Interface mutations in a minibinder against a Roseburia TetR-like protein

The target is a TetR-like C-terminal domain-containing protein from unclassified Roseburia.

Target sequence, possibly a single domain: MLIKITDDIMEEYRKRAEKLENDFFSYEAILLIFRYFKTYKKFILSVYKAGLAYIYLDLFDQELENHMGDMPYNDIHRYKVYFYSGALYNVFLKWLQNGMKEHPSAMASMVTEMLEQGAYPLA

Starting binder sequence: EEEELLRLARSARNKDSLEALMKYGRRRFEEKSGGSKKMSFAGIFAVMLFVLLVVGIVIEEQQ

Computed backbone of the complex, before any changes:
Amino acid sequence: MLIKITDDIMEEYRKRAEKLENDFFSYEAILLIFRYFKTYKKFILSVYKAGLAYIYLDLFDQELENHMGDMPYNDIHRYKVYFYSGALYNVFLKWLQNGMKEHPSAMASMVTEMLEQGAYPLA
Amino acid sequence: EEEELLRLARSARNKDSLEALMKYGRRRFEEKSGGSKKMSFAGIFAVMLFVLLVVGIVIEEQQ
Repeated sequence: MLIKITDDIMEEYRKRAEKLENDFFSYEAILLIFRYFKTYKKFILSVYKAGLAYIYLDLFDQELENHMGDMPYNDIHRYKVYFYSGALYNVFLKWLQNGMKEHPSAMASMVTEMLEQGAYPLA
Repeated sequence: EEEELLRLARSARNKDSLEALMKYGRRRFEEKSGGSKKMSFAGIFAVMLFVLLVVGIVIEEQQ
């Protein structure tokens, strides 16, 4: 029942992430993302090696655009989302391509240090 | 239900099949969240994580 196991993992992540909902760009939220990807590295890399990474990124972009569709379209704060998501995509892809060698805590520290220097974008 | 999800995951080599999995994962997330009208960034990632893991496990199982 591997599908039930993956469903339980998604639900566990959801519960943890909801406790951080207005602070998704905090150290704890970012660490949680890197930690889950490191924990399930074998399966994440299998998707990448199968050549599916770009399809996933395209779908993620579509979900981000759907999320932003209810925001004022000419609000300049939309570009904060593009700025941070684009940077996170690139950092994550490089980490993935290099075999996820750096610990999730080191990655989260680097990412949140950059975010803190710019203040929390949604605050 | 579970058989349909496994069938989609086994065929998830194109955009349409992966999009169908995304819709499935989104609906499960919304059901557990009490019907929030919009997914947060955390919700978007949770659904993507679900799809990544389901597909990745199926790929590993087939090899």

All structures are computed, and each change in binding is a model's assessment of the interface rather than a measurement.

The first round mutates the starting binder, the initial template, from K to R at position 32 and F to R at position 50. The predicted effect is strongly negative, and the variant cannot be placed reliably. Binder F50, in helix 3, lies against target T6, D7 and M10, whereas K32 is peripheral. Putting a charge in place of a packed ring is the likelier cause.

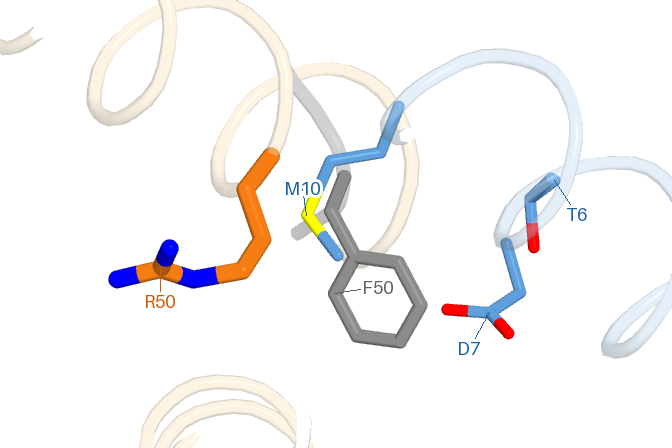
F to R at position 50, overlaid on the template pose near target T6, D7 and M10 (old side chain gray, new orange, target blue). Each close-up shows one of several predicted models, with close polar atoms joined by dashes; the text counts only contacts that most of the models share.

The next round combines M to L at position 39, L to F at position 49 and F to Y at position 50. Predicted affinity is essentially unchanged, and the template stays. Binder F49 reaches beyond target Y36 to I9, F37 and Y40, while the other two mutations preserve their contacts. Wider contact need not mean a better interface.

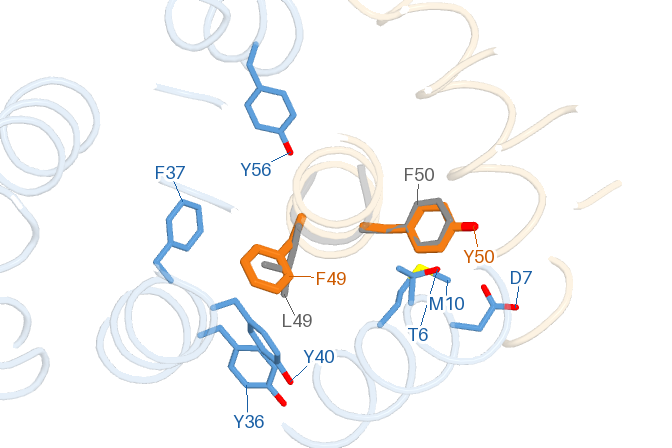
L to F at position 49 and F to Y at position 50, with target T6, M10, Y36, F37 and Y40.

Mutating S to T at position 33, K to E at position 37 and V to A at position 54 is predicted to boost binding greatly, and all three enter the template. Binder T33 now rests on target R14, E37 makes no steady contact, and A54 largely withdraws from target T6. Binder E2 gains contacts with target L2 and I3, so the smaller alanine may let helix 1 settle against the target's N-terminus, though no mutation is tested alone.

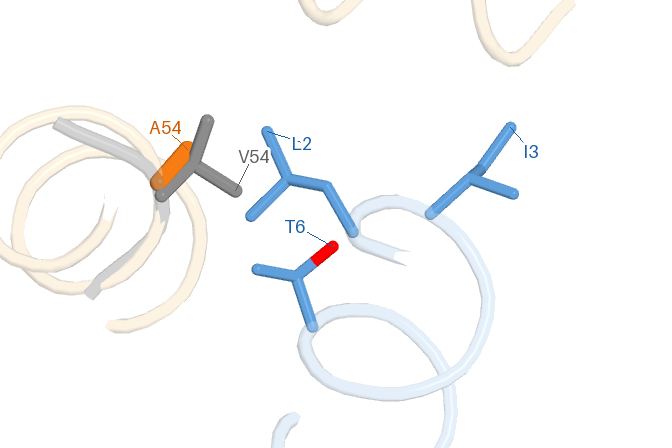
V to A at position 54, with target L2, I3 and T6.

With E to G at position 2 and A to L at position 46, predicted affinity is much lower than for the new template. Glycine gives up the glutamate's packing against target M1, L2 and I3 and its hydrogen bonds to the backbone there, and may also loosen helix 1. Binder L46 still meets target Y13.

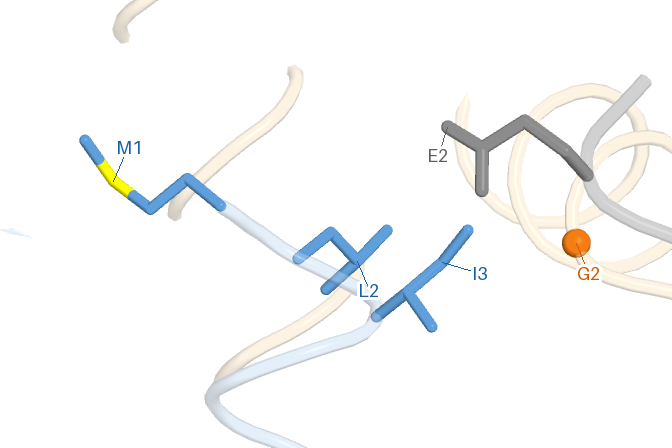
E to G at position 2, with target M1, L2 and I3.

The fifth round changes M to V at position 39, S to T at position 40 and E to P at position 60. The predicted effect is severely negative, leaving no dependable pose. In the template, E60 lies along target K42 and F43 and hydrogen-bonds to S46. Proline cannot supply that bond and may distort helix 3, although the two loop mutations could also contribute.

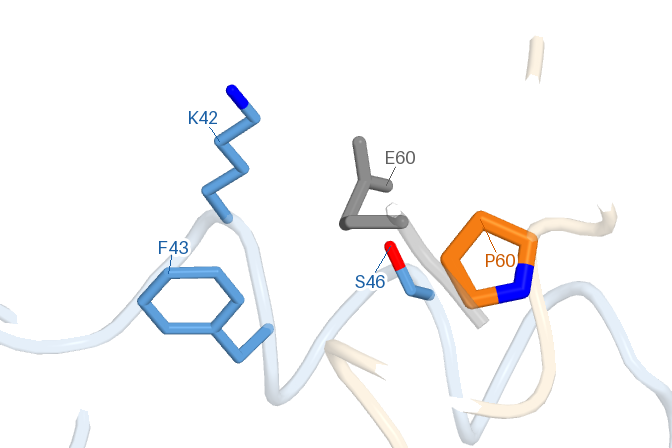
E to P at position 60, overlaid on the template pose near target K42, F43 and S46.

Together, F to H at position 29, L to M at position 49 and F to M at position 50 are predicted to diminish binding sharply. The binder's placement becomes uncertain. The original residues cover a largely nonpolar target surface including I9, M10, Y13 and Y36, which a polar histidine and flexible methionines probably fit less well.

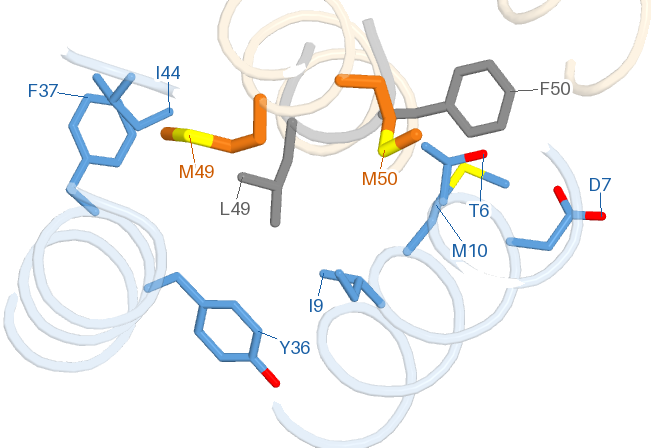
L to M at position 49 and F to M at position 50, overlaid on the template pose near target I9, M10 and Y36.

Predicted affinity is lower after T to F at position 33 and F to S at position 50. Binder F33 keeps target R14 and adds E11, but S50 reaches only target T6, abandoning D7 and M10. Serine seems too small to replace the ring.

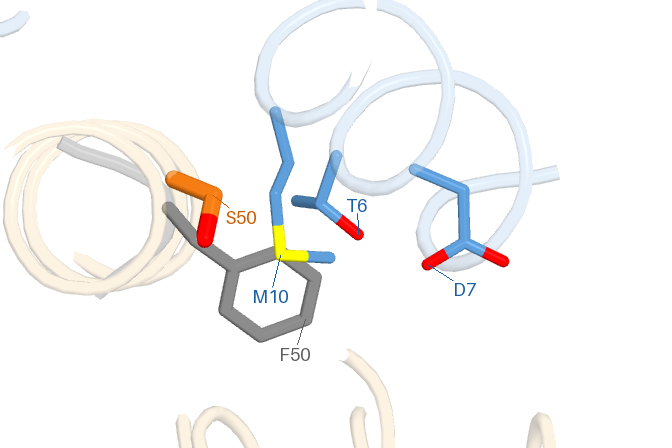
F to S at position 50, with target T6, D7 and M10.

Pairing K to R at position 15 with F to I at position 50 has a negative predicted effect. Binder R15 retains the salt bridge to target D58 and adds a hydrogen bond to Q62, while I50 trades target D7 for I9. Some packing against target M1 and I3 disappears, suggesting that shape matters at position 50 as well as hydrophobicity.

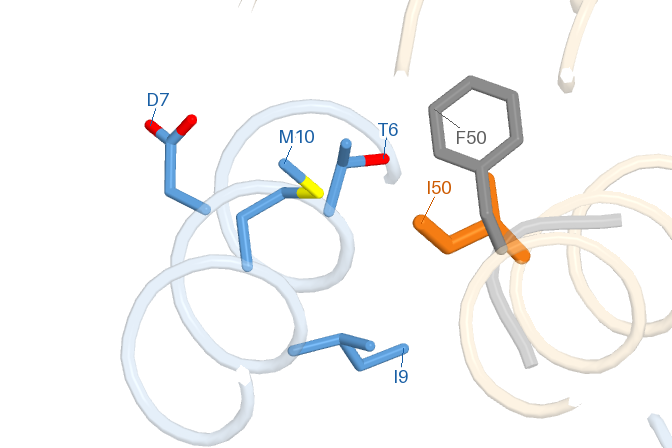
F to I at position 50, with target T6, D7, I9 and M10.

The ninth round, R to F at position 28 and A to M at position 42, gives far lower predicted affinity. Phenylalanine forfeits the arginine's salt bridge to target D7 and its contact with I3. Methionine meets target Y13 and A29 instead of F24. Either the lost charge pair or the added bulk could be responsible.

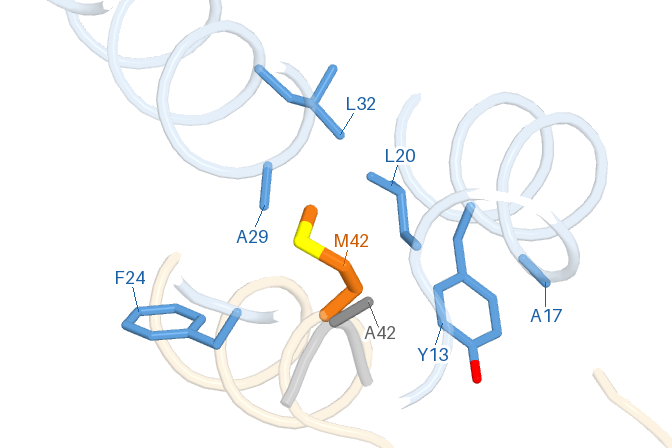
A to M at position 42, with target Y13, F24 and A29.

Changing E to T at position 19 and M to S at position 39 is predicted to diminish binding. The shorter T19 scarcely reaches target L59, against which the glutamate lay. Binder S39 keeps the backbone hydrogen bond to target H67 and adds another, so the lost packing is the more visible cost.

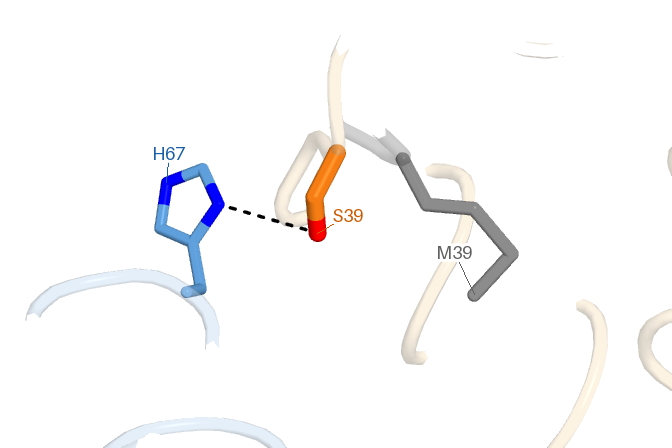
M to S at position 39, with target H67.

For A to F at position 9, S to M at position 40 and F to Y at position 41, the predicted effect is strongly negative. No reliable complex emerges. Binder F41 occupies a mostly hydrophobic site formed by target F24, F25, L64 and H67, where a hydroxyl may be costly to bury. The other mutations enlarge marginal residues and could cause crowding.

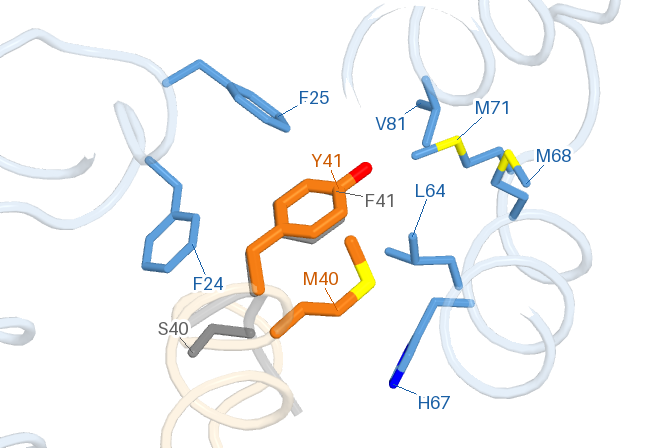
F to Y at position 41 and S to M at position 40, with target F24, F25, L64 and H67.

The twelfth round makes E to D at position 2 and L to I at position 5, and predicted affinity is much lower. Aspartate loses the hydrogen bonds to the backbone of target L2 and I3, presumably because it is shorter, and isoleucine keeps target I3 but loses L2. Helix 1 appears sensitive to side-chain length and branching.

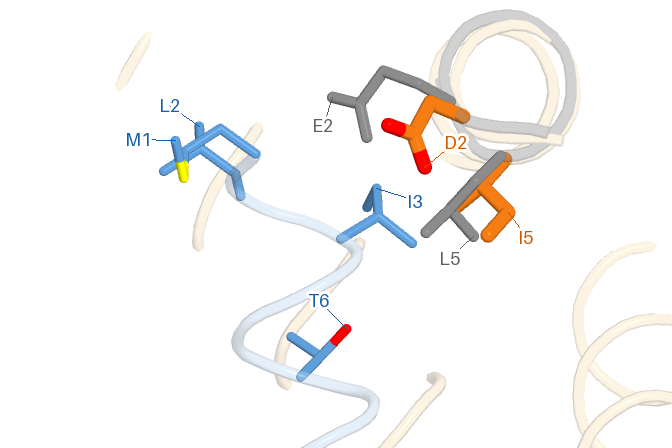
E to D at position 2 and L to I at position 5, with target M1, L2 and I3.

Mutations of K to N at position 32 and E to T at position 60 are predicted to diminish binding. Asparagine loses the lysine's contact with target D7, removing a positive charge beside an acidic residue. Threonine still hydrogen-bonds to target S46 but no longer packs against it.

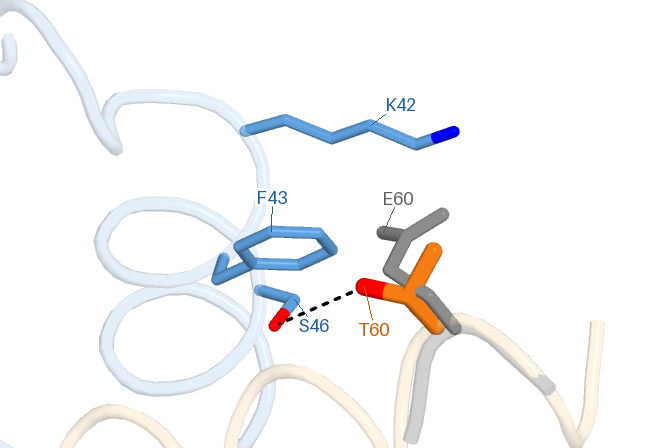
E to T at position 60, with target K42, F43 and S46.

Combining T to S at position 33, A to V at position 54 and V to T at position 55 has a large negative predicted effect. Binder S33 releases target R14, V54 returns to target T6, and E2 loses N-terminal contacts. This mirrors the third round and supports a role for positions 33 and 54. However, T55 also puts a hydroxyl beside nonpolar target V47, a possible cost despite its new hydrogen bond to target Y56.

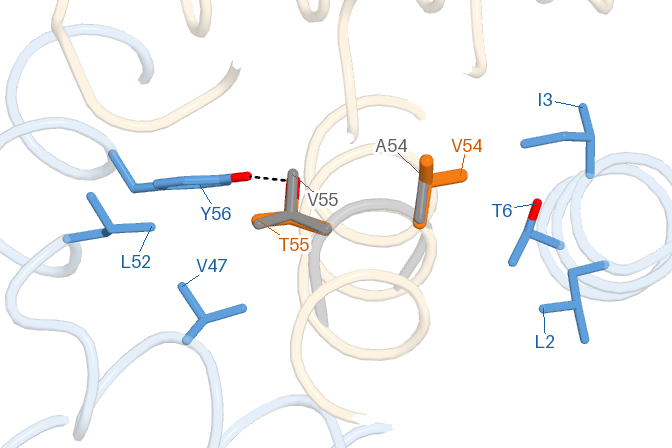
V to T at position 55 and A to V at position 54, with target T6, V47 and Y56.

After R to I at position 28, A to G at position 42 and F to Y at position 50, predicted affinity is far lower. The salt bridge to target D7 is again lost, glycine leaves target F24, and tyrosine retains only target T6. Since tyrosine is tolerated in the second round, the other two mutations are the stronger suspects.

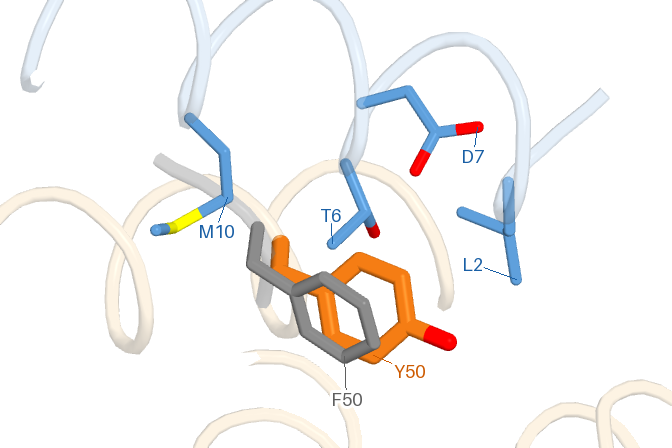
F to Y at position 50, with target L2, T6, D7 and M10.

The sixteenth round introduces E to M at position 1 and E to D at position 2, with a negative predicted effect. Methionine loses the contact with target I3. Aspartate touches that residue but again misses the backbone hydrogen bonds, consistent with a need for glutamate's reach.

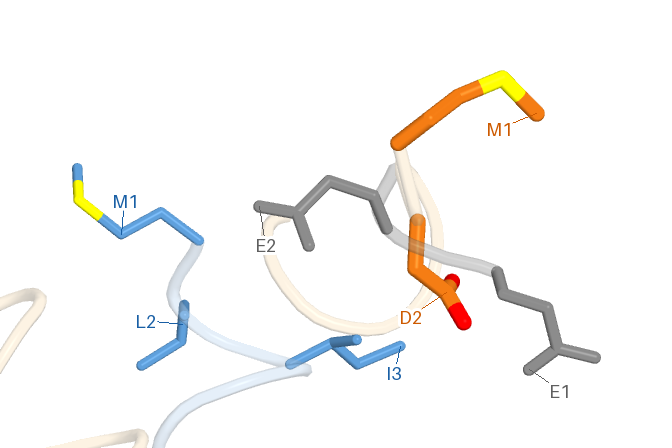
E to M at position 1 and E to D at position 2, with target M1, L2 and I3.

Changing L to A at position 18 and F to Y at position 29 is predicted to boost binding, and both helix 2 mutations join the template. Alanine gives up target I55 but keeps Y56, while tyrosine preserves contact with target M10 and R14. Binder A12 gains a backbone hydrogen bond to target Y56, and binder M22 reaches target L59. The smaller residue may allow a closer approach, but its contribution cannot be separated from the tyrosine's.

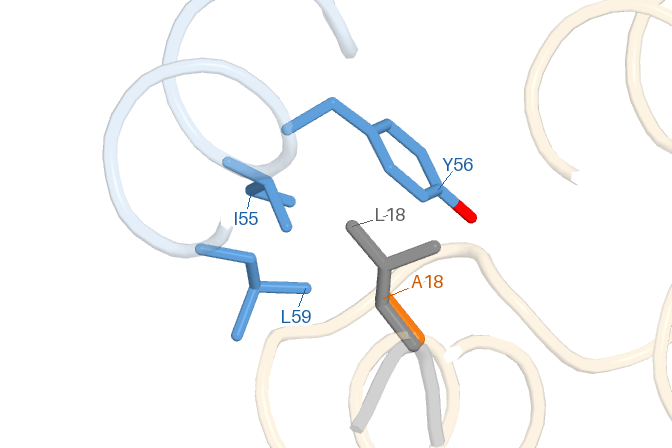
L to A at position 18, with target I55, Y56 and L59.

On this template, Y to W at position 29 and F to Y at position 50 give lower predicted affinity. Tryptophan holds target M10 but loses R14, perhaps because its larger ring fits differently. Binder Y50 keeps the phenylalanine's partners, so its contacts do not explain the decline.

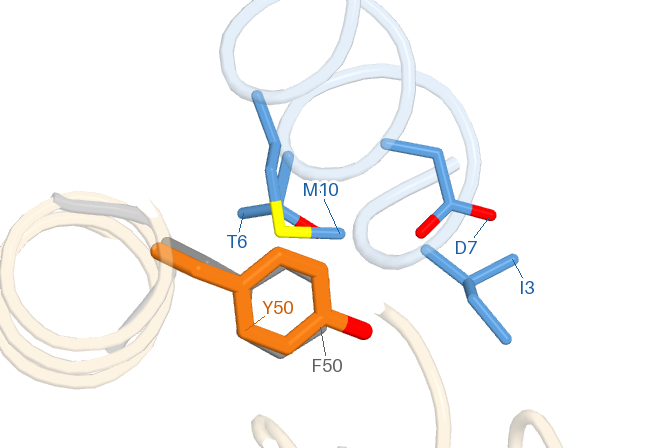
F to Y at position 50, with target I3, T6, D7 and M10.

Mutating A to G at position 46, A to R at position 54 and E to Y at position 60 is predicted to diminish binding greatly. Glycine nearly loses target Y13, and tyrosine drops the hydrogen bond to target S46. Arginine bonds to target I3 and T6, yet binder L5 and R28 lose packing nearby, again suggesting that bulk at position 54 displaces its neighbors.

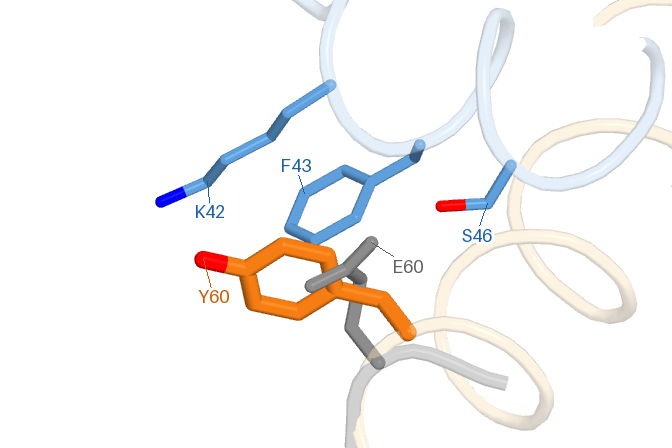
E to Y at position 60, with target K42, F43 and S46.

The best design overall comes from the seventeenth round and carries A18, Y29, T33, E37 and A54. Its interface is confidently modelled, and its predicted affinity is much higher than that of the starting binder.

Final binder sequence: EEEELLRLARSARNKDSAEALMKYGRRRYEEKTGGSEKMSFAGIFAVMLFVLLAVGIVIEEQQ

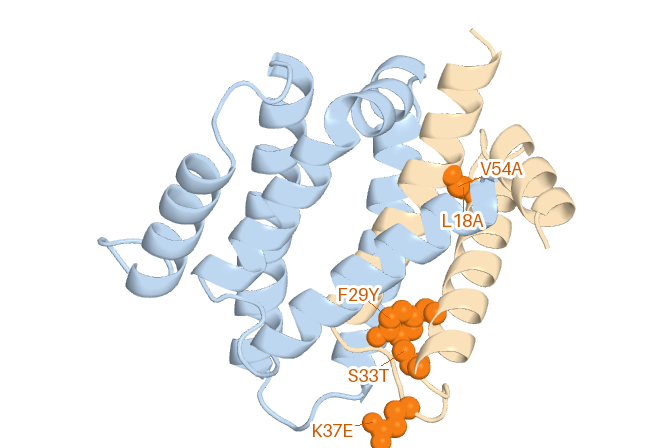
The final complex, with the target pale blue, the binder pale orange and the mutated side chains as orange spheres.

The predictions favor a binder whose helix 3 presents a broad hydrophobic face, with F41 against target F24 and F25, L49 against target Y36, and an aromatic ring, preferably phenylalanine, at position 50 against target T6 and M10. Binder I44, F45, M48, L52 and L53 extend this face but are never varied. Around it, the favored polar residues are long ones: E2 for the target's N-terminal backbone, R28 for target D7 and E60 for target S46. Alanines at positions 18 and 54, accompanied by Y29 and T33, appear to let the helices sit closer. Because mutations always come in groups, these preferences remain inferences. On that basis, the predictions argue against shortening binder E2, removing the charge of R28, enlarging A54, replacing F50 with a nonaromatic residue, or introducing glycine or proline into helix 3.